Side-chain swaps in an antibody against ribosomal protein eS12

The target is small ribosomal subunit protein eS12 from Trypanosoma brucei brucei: AEETSLVADKVPEPAVIDAVADAMPDSLEDALRIVLMKARETNGLICGLSEVTRALDRRTAHLCVLADDCEDEEYKKLVTALAKQNNIDLVSMDEREKLAQWAGLTRMAADGSVRKTLKCSCLAVRDFGERTKALDYLLSQLQ

The starting binder is an antibody Fv: VH: QVQLVQSGAEVKKPGSSVKVSCKASGGKLDIVFYHWVRQAPGQGLEWIGRIFLSDGNTNYNQKFKGRATITADKSTSTAYMELSSLRSEDTAVYYCARTRLDGSSFPAYWGQGTLVTVSS VL: QIQLTQSPSSLSASVGDRVTITCSASSSVSSMYWYQQKPGKAPKAWIYYTDMLESGVPSRFSGSGSGTDYTLTISSLQPEDFATYYCQQYSSYIWTFGGGTKVEIK

Predicted structure:
């Protein structure tokens, strides 16, 4: 009577994969990437020049990430000053395209290749989402 | 704080190469730029190039393209600068400098310098 | 590539004097950076983003400017301020330094 249901009740679930993903990160950049991905899952990322500036000014962001290749030096100066004034952690990255990819601001072709990457000079995090070893490591390095 | 420790002074003959190392103390901080700057005796500062430690991406002063090679070892937090085809005018103190984590290319930390002397 | 011209190349001044050093760019830049270097020592980061003082820099130092013309000012020169000062710009991944201004005691 229960034998047919036993055959039907199999196949591992994808949730097992998440337990492996909470490992100690290999580097600070890897930690940052993971933290941003987790924040994105809970809509905790703020994108856009004005939106980030507002979040820094209102202290609703916990972390700001700024691209070095942003050519608007006045904007970079403003973000740096606001982060320092409001005691918000600021981290640099080398390229806008890298930040855009991590924030999901890319367009994909049908074959899975990246068709277009939008530019993202600055991100803010208002909600880290799930606590991870990556978050703990990142925050320990920013102190 | 962060200390950048460079390799010792070198005496080289024209036409040879030199490789200078720069090791950061402390943890493995890879979202930083290392810059190389030189200063000939009695002269000003001259930028050679930079590397982003995390991905190894480099940019060079055009004057040194083809002769300078900047590399890094992420596992030891060490940057390297190799200069080939040395001439007497390459005699200088070679500095490494590293950025803070906080979003600027501004090098807050400087190594002690490495004197490279090129003489026949 | 942008070239930076510092003026003067050297100056003599007395303790208490107001000192102004200029840095002119060959084309417009968004920001200027400054370093202090004493003989036999590595440069020290001094001013970034034109007018933001690095940690530990005395408030008698200030920076200003825009476009092609930038200045570093010492409002009342002190004995520890005798050094060479370099301006530097950063554009499109490229650093360029000025030739330096040596500040000497009169």
């Amino acid at each position: 009577a229960e034998e047919t249901s036993l055959v039907a009740d199999k196949v591992p679930e994808p949730a097992v994969i998440d337990a492996v993903a909470d490992a100690m990160p290999d580097s600070l950049e890897d930690a940052l990437r993971i933290v941003l991905m987790k924040a994105r899952e809970t809509n905790g990322l703020i994108c856009g020049l004005s939106e980030v500036t507002r979040a820094l000014d209102r202290r609703t962001a916990h972390l700001c990430v700024l691209a070095d290749d942003c050519e608007d030096e006045e904007y970079k100066k403003l973000v740096t000053a606001l982060a320092k004034q409001n005691n918000i952690d600021l981290v640099s990255m080398d390229e806008r395209e890298k930040l855009a990819q991590w924030a999901g601001l890319t367009r994909m072709a049908a074959d899975g290749s990246v068709r277009k990457t939008l530019k993202c000079s600055c991100l803010a995090v208002r909600d880290f989402g799930e606590r991870t070893k990556a978050l703990d490591y990142l925050l320990s390095q920013l102190q | 704080q962060v200390q950048l420790v460079q390799s010792g002074a070198e005496v080289k003959k024209p036409g040879s190469s030199v490789k200078v190392s720069c090791k950061a103390s402390g943890g493995k901080l890879d979202i930083v730029f290392y810059h190389w700057v030189r200063q000939a005796p009695g002269q000003g500062l001259e930028w050679i190039g930079r590397i982003f430690l995390s991905d190894g991406n480099t940019n060079y002063n055009q004057k040194f393209k083809g002769r300078a090679t900047i590399t890094a070892d992420k596992s030891t937090s060490t940057a390297y600068m190799e200069l080939s085809s040395l001439r007497s005018e390459d005699t200088a103190v070679y500095y490494c400098a590293r950025t803070r984590l906080d979003g600027s290319s501004f090098p807050a930390y400087w190594g002690q310098g490495t004197l490279v002397t090129v003489s026949s | 590539q942008i070239q930076l011209t510092q003026s003067p190349s050297s100056l003599s001044a007395s303790v208490g004097d107001r000192v102004t050093i200029t840095c002119s760019a060959s084309s417009s830049v968004s920001s200027m950076y400054w370093y202090q270097q004493k003989p036999g020592k590595a440069p020290k980061a001094w001013i970034y983003y034109t007018d933001m003082l690095e940690s530990g820099v005395p408030s008698r130092f200030s920076g200003s400017g825009s476009g092609t013309d930038y200045t570093l000012t010492i409002s009342s020169l002190q004995p520890e301020d005798f050094a060479t000062y370099y301006c530097q710009q950063y554009s499109s991944y490229i650093w360029t330094f000025g030739g330096g201004t040596k500040v000497e005691i009169k």

Residues are numbered sequentially along each chain, without an antibody numbering scheme. All structures and binding effects here are computed, and only experiments could confirm them.

The site on the target includes a hydrophobic patch around Leu28, Val91 and Met93, acidic loops carrying Asp68, Asp69, Asp94 and Glu95, and a helix presenting Glu73, Lys76, Lys77 and Thr80. The heavy chain covers the patch and much of the acidic surface, and its third loop meets the target strand at Ser92. The light chain lies against the helix and reaches target Asp68 and Asp69. Each candidate is built on and compared with the baseline, the best design so far.

Candidate 1. Heavy-chain L101E comes with light-chain Y49Q/Y90R. Heavy-chain Leu101 touches target Leu28 and Leu142 and bonds through its backbone to Ser92. Light-chain Tyr49 lies on the target helix, and light-chain Tyr90 hydrogen-bonds to target Asp68. If this variant were made, would it lose grip? Result: Yes, its predicted grip loosens greatly. The antibody adopts a different pose, in which heavy-chain Glu101 and light-chain Gln49 have no lasting contacts and light-chain Arg90 pairs with target Asp72. Removing three packing side chains together probably undermines the original pose.

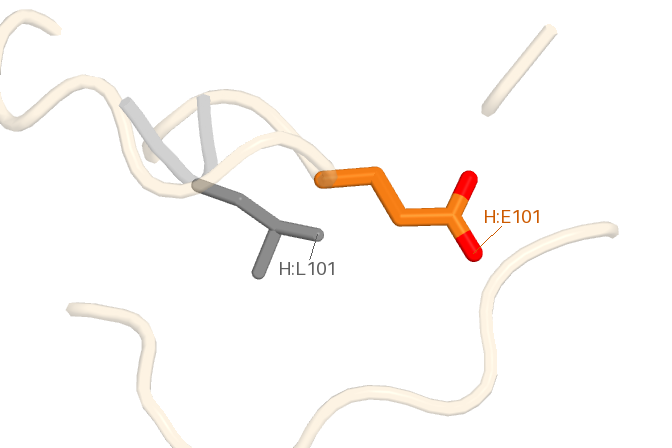
Heavy-chain L101E, with the old binder laid onto the new pose, has the old side chain in gray and the new in orange, while target residues, blue elsewhere, are too distant to draw. Each close-up shows one of several predicted models, with close polar atoms joined by dashes; a bond that most other predictions lack is treated as absent in the text.

Candidate 2. Heavy-chain Asp55 forms a salt bridge with target Lys98 and also sits near target Asp94. Does heavy-chain D55S make the binder stick better? Result: Yes, predicted binding improves greatly, and this becomes the baseline. The serine hydrogen-bonds to target Asp94. Replacing a repulsion between two acids with a hydrogen bond appears to be worth more than the lost salt bridge.

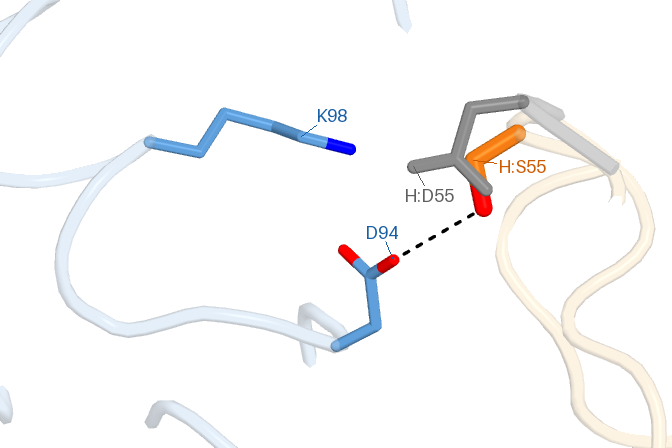
Heavy-chain D55S is shown with target Asp94 and Lys98.

Candidate 3. Heavy-chain Ile31 rests against target Leu28, Glu29, Val91 and Met93. Is heavy-chain I31L an improvement? Result: No; computed binding is neither better nor worse, and the baseline stands. Leucine keeps target Leu28 and Glu29 and trades the other two for Leu32, apparently an even exchange of hydrophobic contact.

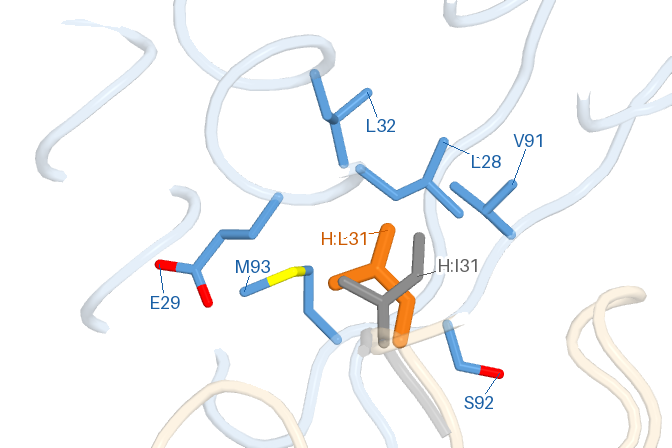
Heavy-chain I31L is shown with target Leu28, Glu29, Leu32, Val91 and Met93.

Candidate 4. Heavy-chain Phe33 lies against target Asp68 and Asp94, heavy-chain Leu101 touches target Leu28 and Leu142, and the heavy-chain Gly103 backbone bonds to target Ser92. Tighter or looser after heavy-chain F33Y/L101R/G103A? Result: Neither, really, in the prediction. The tyrosine adds a hydrogen bond to target Asp68, and the arginine pairs with target Asp89 and bonds to Ser92 and Leu142. The alanine loses glycine's bond, however, and light-chain Tyr33 releases target Glu73. Gains and losses may cancel.

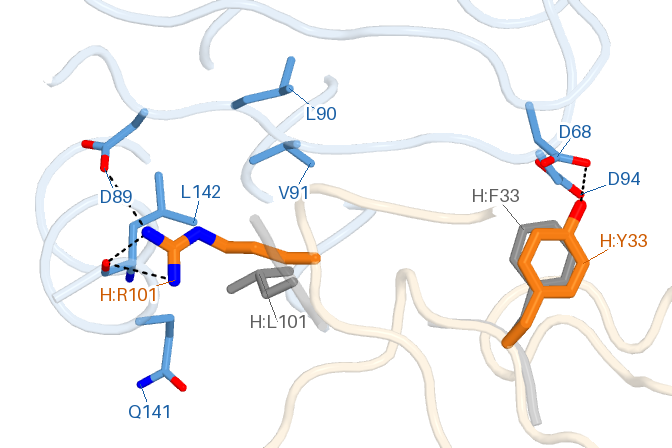
Heavy-chain F33Y/L101R is shown with target Asp68, Asp89, Asp94 and Leu142.

Candidate 5. Heavy-chain I31M/N57R comes with light-chain M52W. The old isoleucine sits on the hydrophobic patch, the asparagine bonds to target Glu95, and the methionine touches target Lys77 and Ala81. Would this variant lose grip? Result: No, its modelled grip stays about the same. Heavy-chain Met31 adds target Leu32, and light-chain Trp52 adds target Thr80, which light-chain Tyr49 gives up. Heavy-chain Arg57 pairs with target Asp94 and Glu95 but approaches Lys98, a repulsion that may offset the gains.

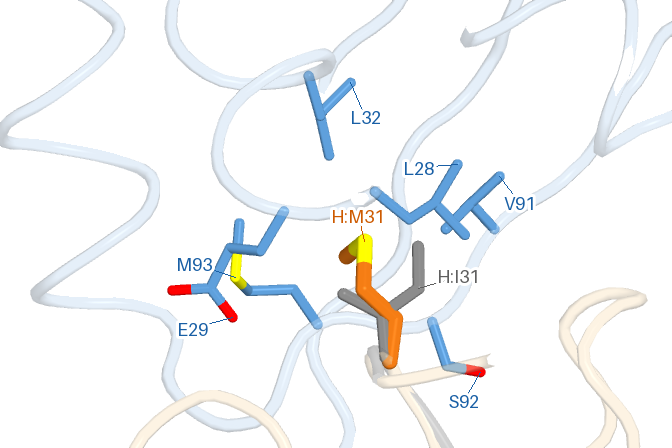
Heavy-chain I31M is shown with target Leu28, Glu29, Leu32, Val91 and Met93.

Candidate 6. Heavy-chain Phe33 covers target Asp68 and Asp94, light-chain Tyr33 bonds to target Glu73, and light-chain Tyr93 touches target Asp69. Does heavy-chain F33R with light-chain Y33A/Y93D make the binder stick better? Result: No, it makes predicted binding worse. The new arginine pairs with target Asp68, but heavy-chain Arg50 loses that same bridge. Both swapped light-chain positions lose contact, and heavy-chain Ile31 leaves target Val91 and Met93. The new bridge seems merely to replace an old one while packing suffers.

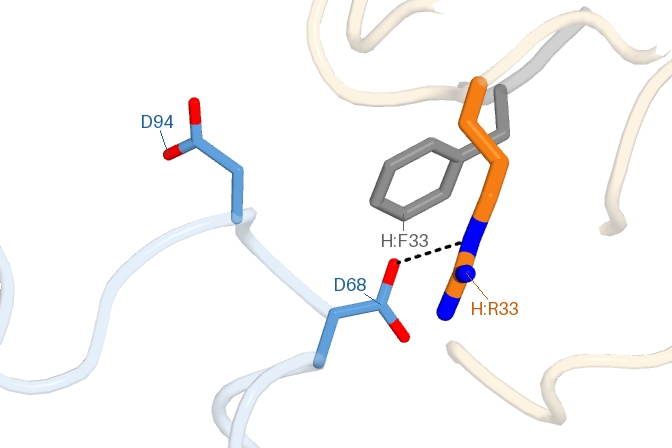
Heavy-chain F33R is shown with target Asp68 and Asp94.

Candidate 7. Heavy-chain Ser55 and Ser105 hydrogen-bond to target Asp94 and Asp68 respectively, while heavy-chain Leu101 touches target Leu28 and Leu142. Does heavy-chain S55D/L101R/S105T represent an improvement? Result: No, a large predicted regression. The arginine again pairs with target Asp89, and the threonine only grazes target Asp68. The aspartate regains target Lys98 but faces the like charges of Asp94 and Glu95. Given candidate 2, that repulsion is the likeliest cause, though the other swaps may contribute.

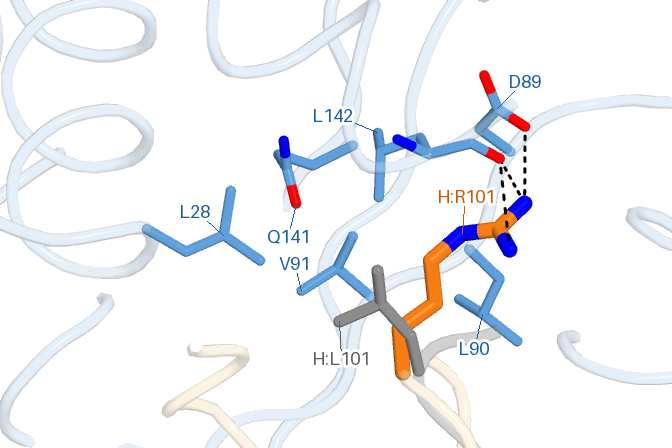
Heavy-chain L101R is shown with target Leu28, Asp89 and Leu142.

Candidate 8. Heavy-chain Ser54 bonds to target Glu29, heavy-chain Leu101 meets target Leu28 and Leu142, and heavy-chain Ser105 bonds to target Asp68. Tighter or looser after heavy-chain S54Y/L101Y/S105H? Result: Much looser, as computed. Heavy-chain Tyr54 bonds to target Ser27 and Asp30, heavy-chain Tyr101 to the target backbone at Ser92, Leu142 and Gln143, and the histidine to target Asp68, Glu73 and Lys76. Yet heavy-chain Asp30 loses its bonds to target Ser27, Leu28 and Glu29. The larger rings may win their contacts by displacing more valuable ones.

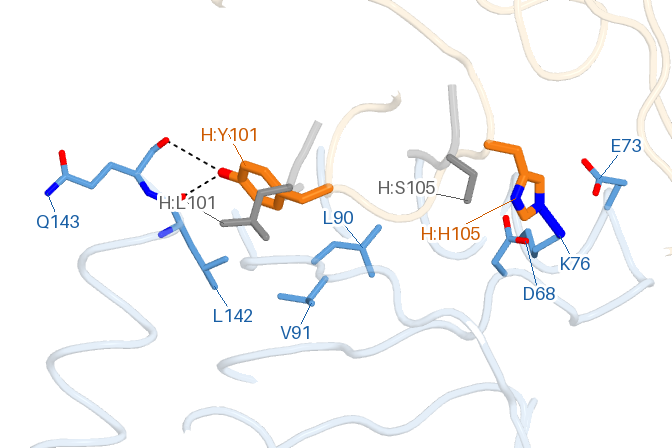
Heavy-chain L101Y/S105H is shown with target Asp68, Glu73, Lys76, Leu142 and Gln143.

Candidate 9. Heavy-chain F33K/F52N comes with light-chain Y49W. Between them the phenylalanines cover target Asp68, Met93 and Asp94, and the tyrosine lies on target Lys76, Lys77 and Thr80. Would this variant lose grip? Result: Yes, its grip is expected to loosen sharply. The tryptophan keeps the helix contacts and adds a bond to target Glu73, and the asparagine bonds to target Asp94. The lysine pairs with target Asp68 as heavy-chain Arg50 lets go, and heavy-chain positions 31 and 52 both lose target Met93. The resemblance to candidate 6 suggests that the heavy-chain swaps are responsible.

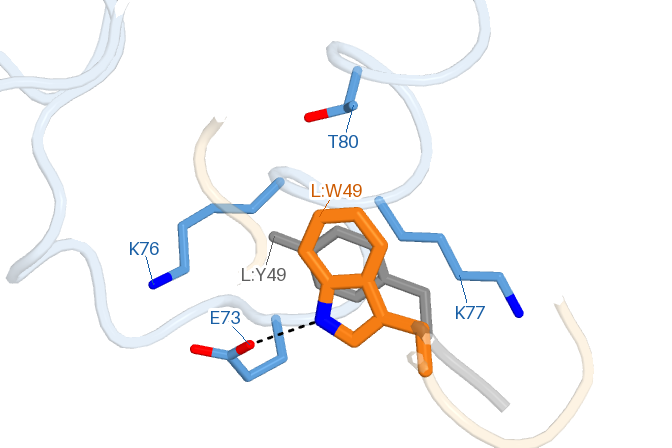
Light-chain Y49W is shown with target Glu73, Lys76, Lys77 and Thr80.

Candidate 10. Heavy-chain Ser54 bonds to target Glu29, heavy-chain Asp102 brushes target Leu90 and Val91, and heavy-chain Gly103 bonds to target Ser92. Does heavy-chain S54Y/D102V/G103I help the binder stick? Result: No, predicted binding is far worse. No reliable pose emerges, so contacts cannot explain the loss. Heavy-chain S54Y is a suspect because candidate 8 shares it, but neither candidate isolates it.

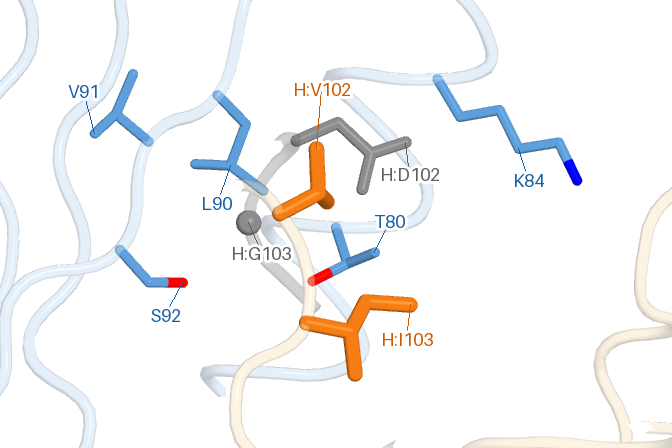
Heavy-chain D102V/G103I is shown with target Thr80, Lys84, Leu90, Val91 and Ser92.

Candidate 11. Heavy-chain Leu29 touches target Leu28, heavy-chain Asn57 bonds to target Glu95, and light-chain Ser31 bonds to target Glu73. Is heavy-chain L29I/N57R with light-chain S31N an improvement? Result: Yes, a predicted improvement, and all three swaps enter the baseline. The isoleucine keeps target Leu28, while the arginine forms a salt bridge with target Glu95 and bonds to the Asp94 backbone. Light-chain positions 31 and 33 lose their bonds to target Glu73. The new charge pair plausibly helps, here without the approach to target Lys98 seen in candidate 5, but no single swap can be credited.

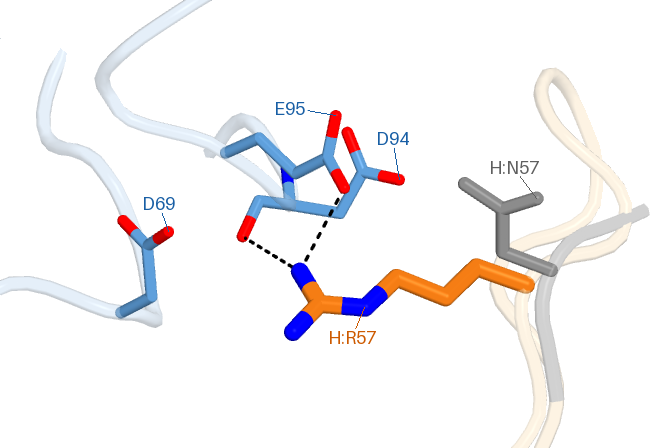
Heavy-chain N57R is shown with target Asp69, Asp94 and Glu95.

Candidate 12. Heavy-chain Ile29 touches target Leu28, heavy-chain Ser105 bonds to target Asp68, and light-chain Tyr93 rests on target Asp69. Tighter or looser after heavy-chain I29F/S105P with light-chain Y93G? Result: Neither, as modelled. The phenylalanine also reaches target Gln141, the proline only skims target Asp68, and the glycine has no stable contact. Either these changes balance or each matters little.

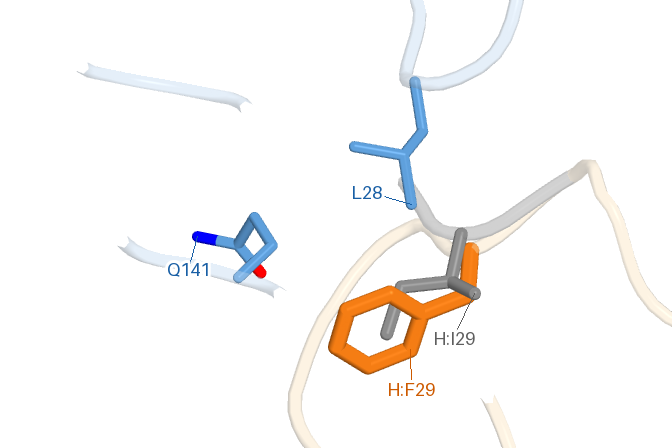
Heavy-chain I29F is shown with target Leu28 and Gln141.

Candidate 13. Heavy-chain S105P alone removes the serine that bonds to target Asp68. Would this variant lose grip? Result: No, its predicted grip stays about the same. The proline makes no lasting contact with the target. The serine's bond seems dispensable, perhaps because other binder residues already engage that acid.

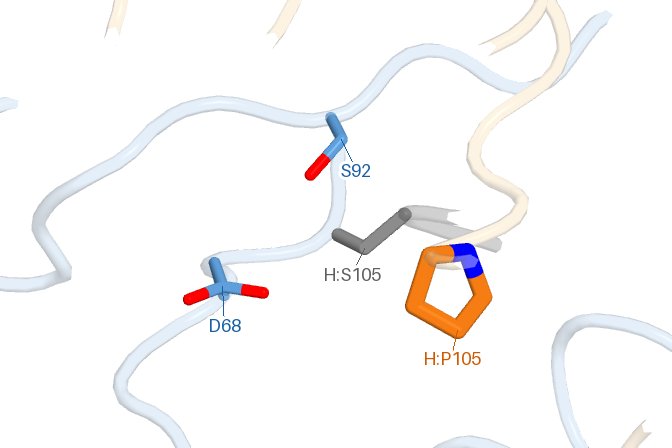
Heavy-chain S105P is shown with target Asp68 and Ser92.

Candidate 14. Heavy-chain Gly103 now only brushes the target around Thr80 and Ser92, heavy-chain Ser105 bonds to target Asp68, and light-chain Trp95 has no stable target contact. Does heavy-chain G103V/S105P with light-chain W95L make the binder stick better? Result: Yes, computed binding improves slightly, and this becomes the baseline. The new residues make little or no contact themselves. However, the backbones of heavy-chain Leu101 and Asp102 gain bonds to target Ser92, and that aspartate settles against target Leu90 as the leucine leaves target Leu142. Since the proline alone is neutral, the other swaps, or the combination, may reseat the loop along the strand.

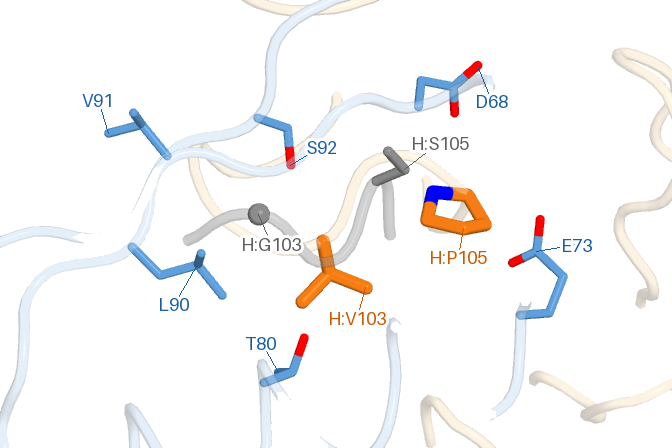
Heavy-chain G103V/S105P is shown with target Asp68, Glu73, Thr80, Leu90 and Ser92.

Candidate 15. Heavy-chain Ile29 touches target Leu28 and Gln141, heavy-chain Ile31 covers the hydrophobic patch, and light-chain Tyr93 meets target Asp69. Is heavy-chain I29L/I31L with light-chain Y93G an improvement? Result: No; predicted binding is about level. Heavy-chain Leu31 keeps the patch contacts, heavy-chain Leu29 only grazes its partners, and the glycine loses contact. Heavy-chain Arg57 gains a bridge to target Asp94, so the losses may be either minor or compensated.

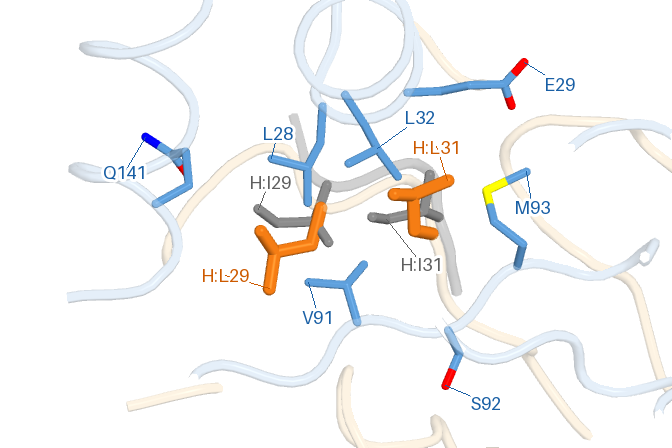
Heavy-chain I29L/I31L is shown with target Leu28, Glu29, Val91, Met93 and Gln141.

Candidate 16. Heavy-chain Phe52 lies on target Met93 and Asp94, heavy-chain Ser104 bonds to target Asp68, and light-chain Tyr93 touches target Asp69. Tighter or looser after heavy-chain F52K/S104K with light-chain Y93K? Result: Looser, in the prediction. Both new heavy-chain lysines pair with target Asp68, while the light-chain lysine finds no partner. The ring's contact with target Met93 is gone, and heavy-chain Ile31 loses target Val91 and Met93. Crowding positive charges around one acid apparently cannot repay the lost packing.

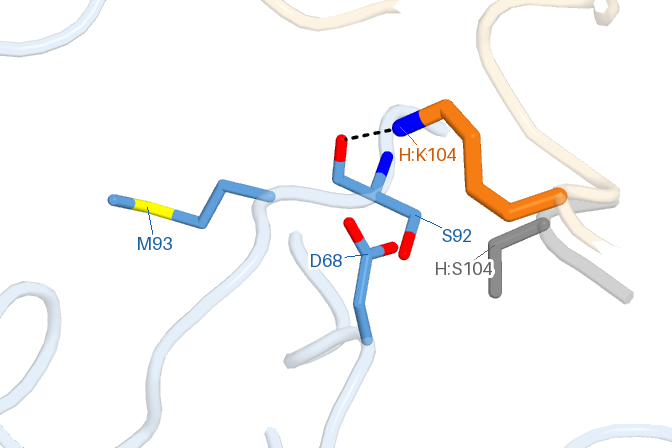
Heavy-chain S104K is shown with target Asp68, Ser92 and Met93.

Candidate 17. Heavy-chain Leu101 now holds target Ser92 through its backbone. Would the heavy-chain L101R variant lose grip? Result: No, its computed grip is essentially unchanged. Arginine keeps those bonds and reaches target Val91 and Leu142, while heavy-chain Asp102 loses its bond to target Ser92. A contact made through the backbone probably leaves some freedom in the side chain.

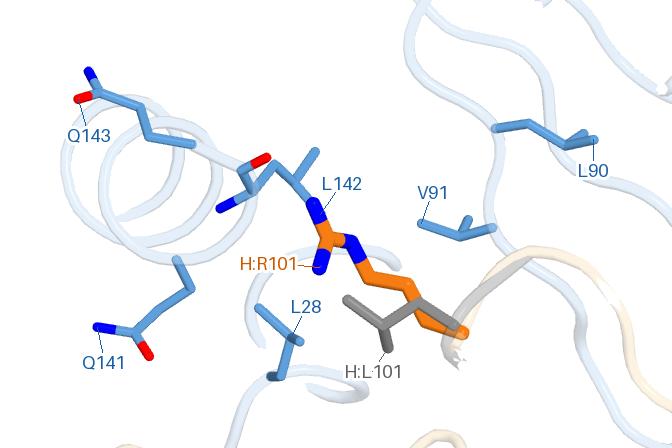
Heavy-chain L101R is shown with target Leu28, Val91 and Leu142.

Candidate 18. Heavy-chain Ile29 rests against target Leu28 and Gln141. Does heavy-chain I29L alone make the binder stick better? Result: No, predicted binding stays roughly where it is. Leucine only brushes both partners, and heavy-chain Arg57 gains a bridge to target Asp94 while nearing Lys98. Close packing at heavy-chain position 29 seems to matter little.

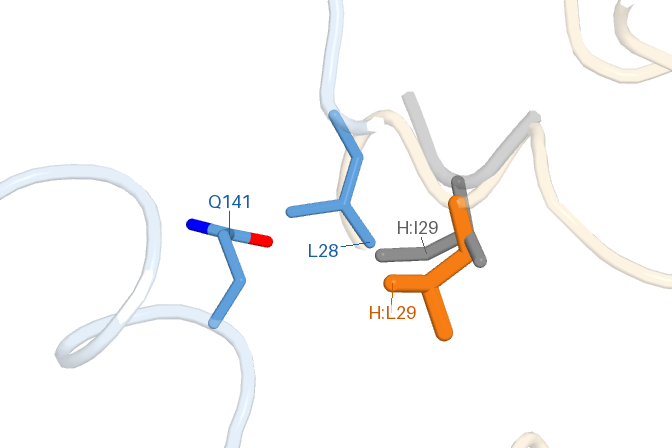
Heavy-chain I29L is shown with target Leu28 and Gln141.

The best design overall is candidate 14, which is predicted to bind far better than the start. It carries heavy-chain L29I/D55S/N57R/G103V/S105P and light-chain S31N/W95L.

Its sequence is: VH: QVQLVQSGAEVKKPGSSVKVSCKASGGKIDIVFYHWVRQAPGQGLEWIGRIFLSSGRTNYNQKFKGRATITADKSTSTAYMELSSLRSEDTAVYYCARTRLDVSPFPAYWGQGTLVTVSS VL: QIQLTQSPSSLSASVGDRVTITCSASSSVSNMYWYQQKPGKAPKAWIYYTDMLESGVPSRFSGSGSGTDYTLTISSLQPEDFATYYCQQYSSYILTFGGGTKVEIK

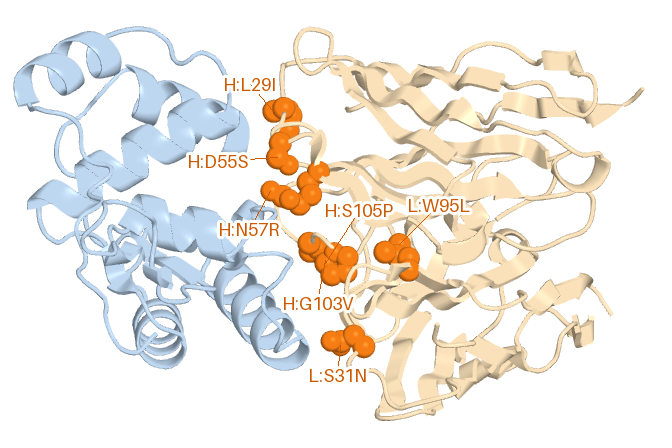
The final complex is shown with the target in pale blue, the binder in pale orange and the side chains that differ from the start as orange spheres.

So what does this target want from a binder? Beside target Asp94 and Glu95, the predictions favor a small, neutral hydrogen-bonding residue at heavy-chain position 55, the clearest lesson because a single swap shows it. Arginine at heavy-chain position 57 suits the same acids, though its benefit is not isolated.

The predictions also favor an aliphatic side chain at heavy-chain position 31 over the hydrophobic patch, and aromatic rings at heavy-chain positions 33 and 52 over target Asp68, Met93 and Asp94. The better designs keep heavy-chain Asp30 and Ser54 bonded around target Ser27 to Glu29, heavy-chain Arg50 and light-chain Tyr90 on target Asp68, and the backbone of the third heavy-chain loop against target Ser92. Light-chain Tyr49, Asp51 and Met52 supply packing and a salt bridge at target Lys77. Heavy-chain positions 29, 101 and 105 and light-chain position 93 allow some variation.

The predictions argue against an acid at heavy-chain position 55. Less certainly, since the evidence comes from combined swaps, they also disfavor a bulky ring at heavy-chain position 54 and charged or small polar replacements for the interface aromatics. Even on these acidic loops, an added positive charge is not expected to help when it costs hydrophobic packing or displaces an existing salt bridge.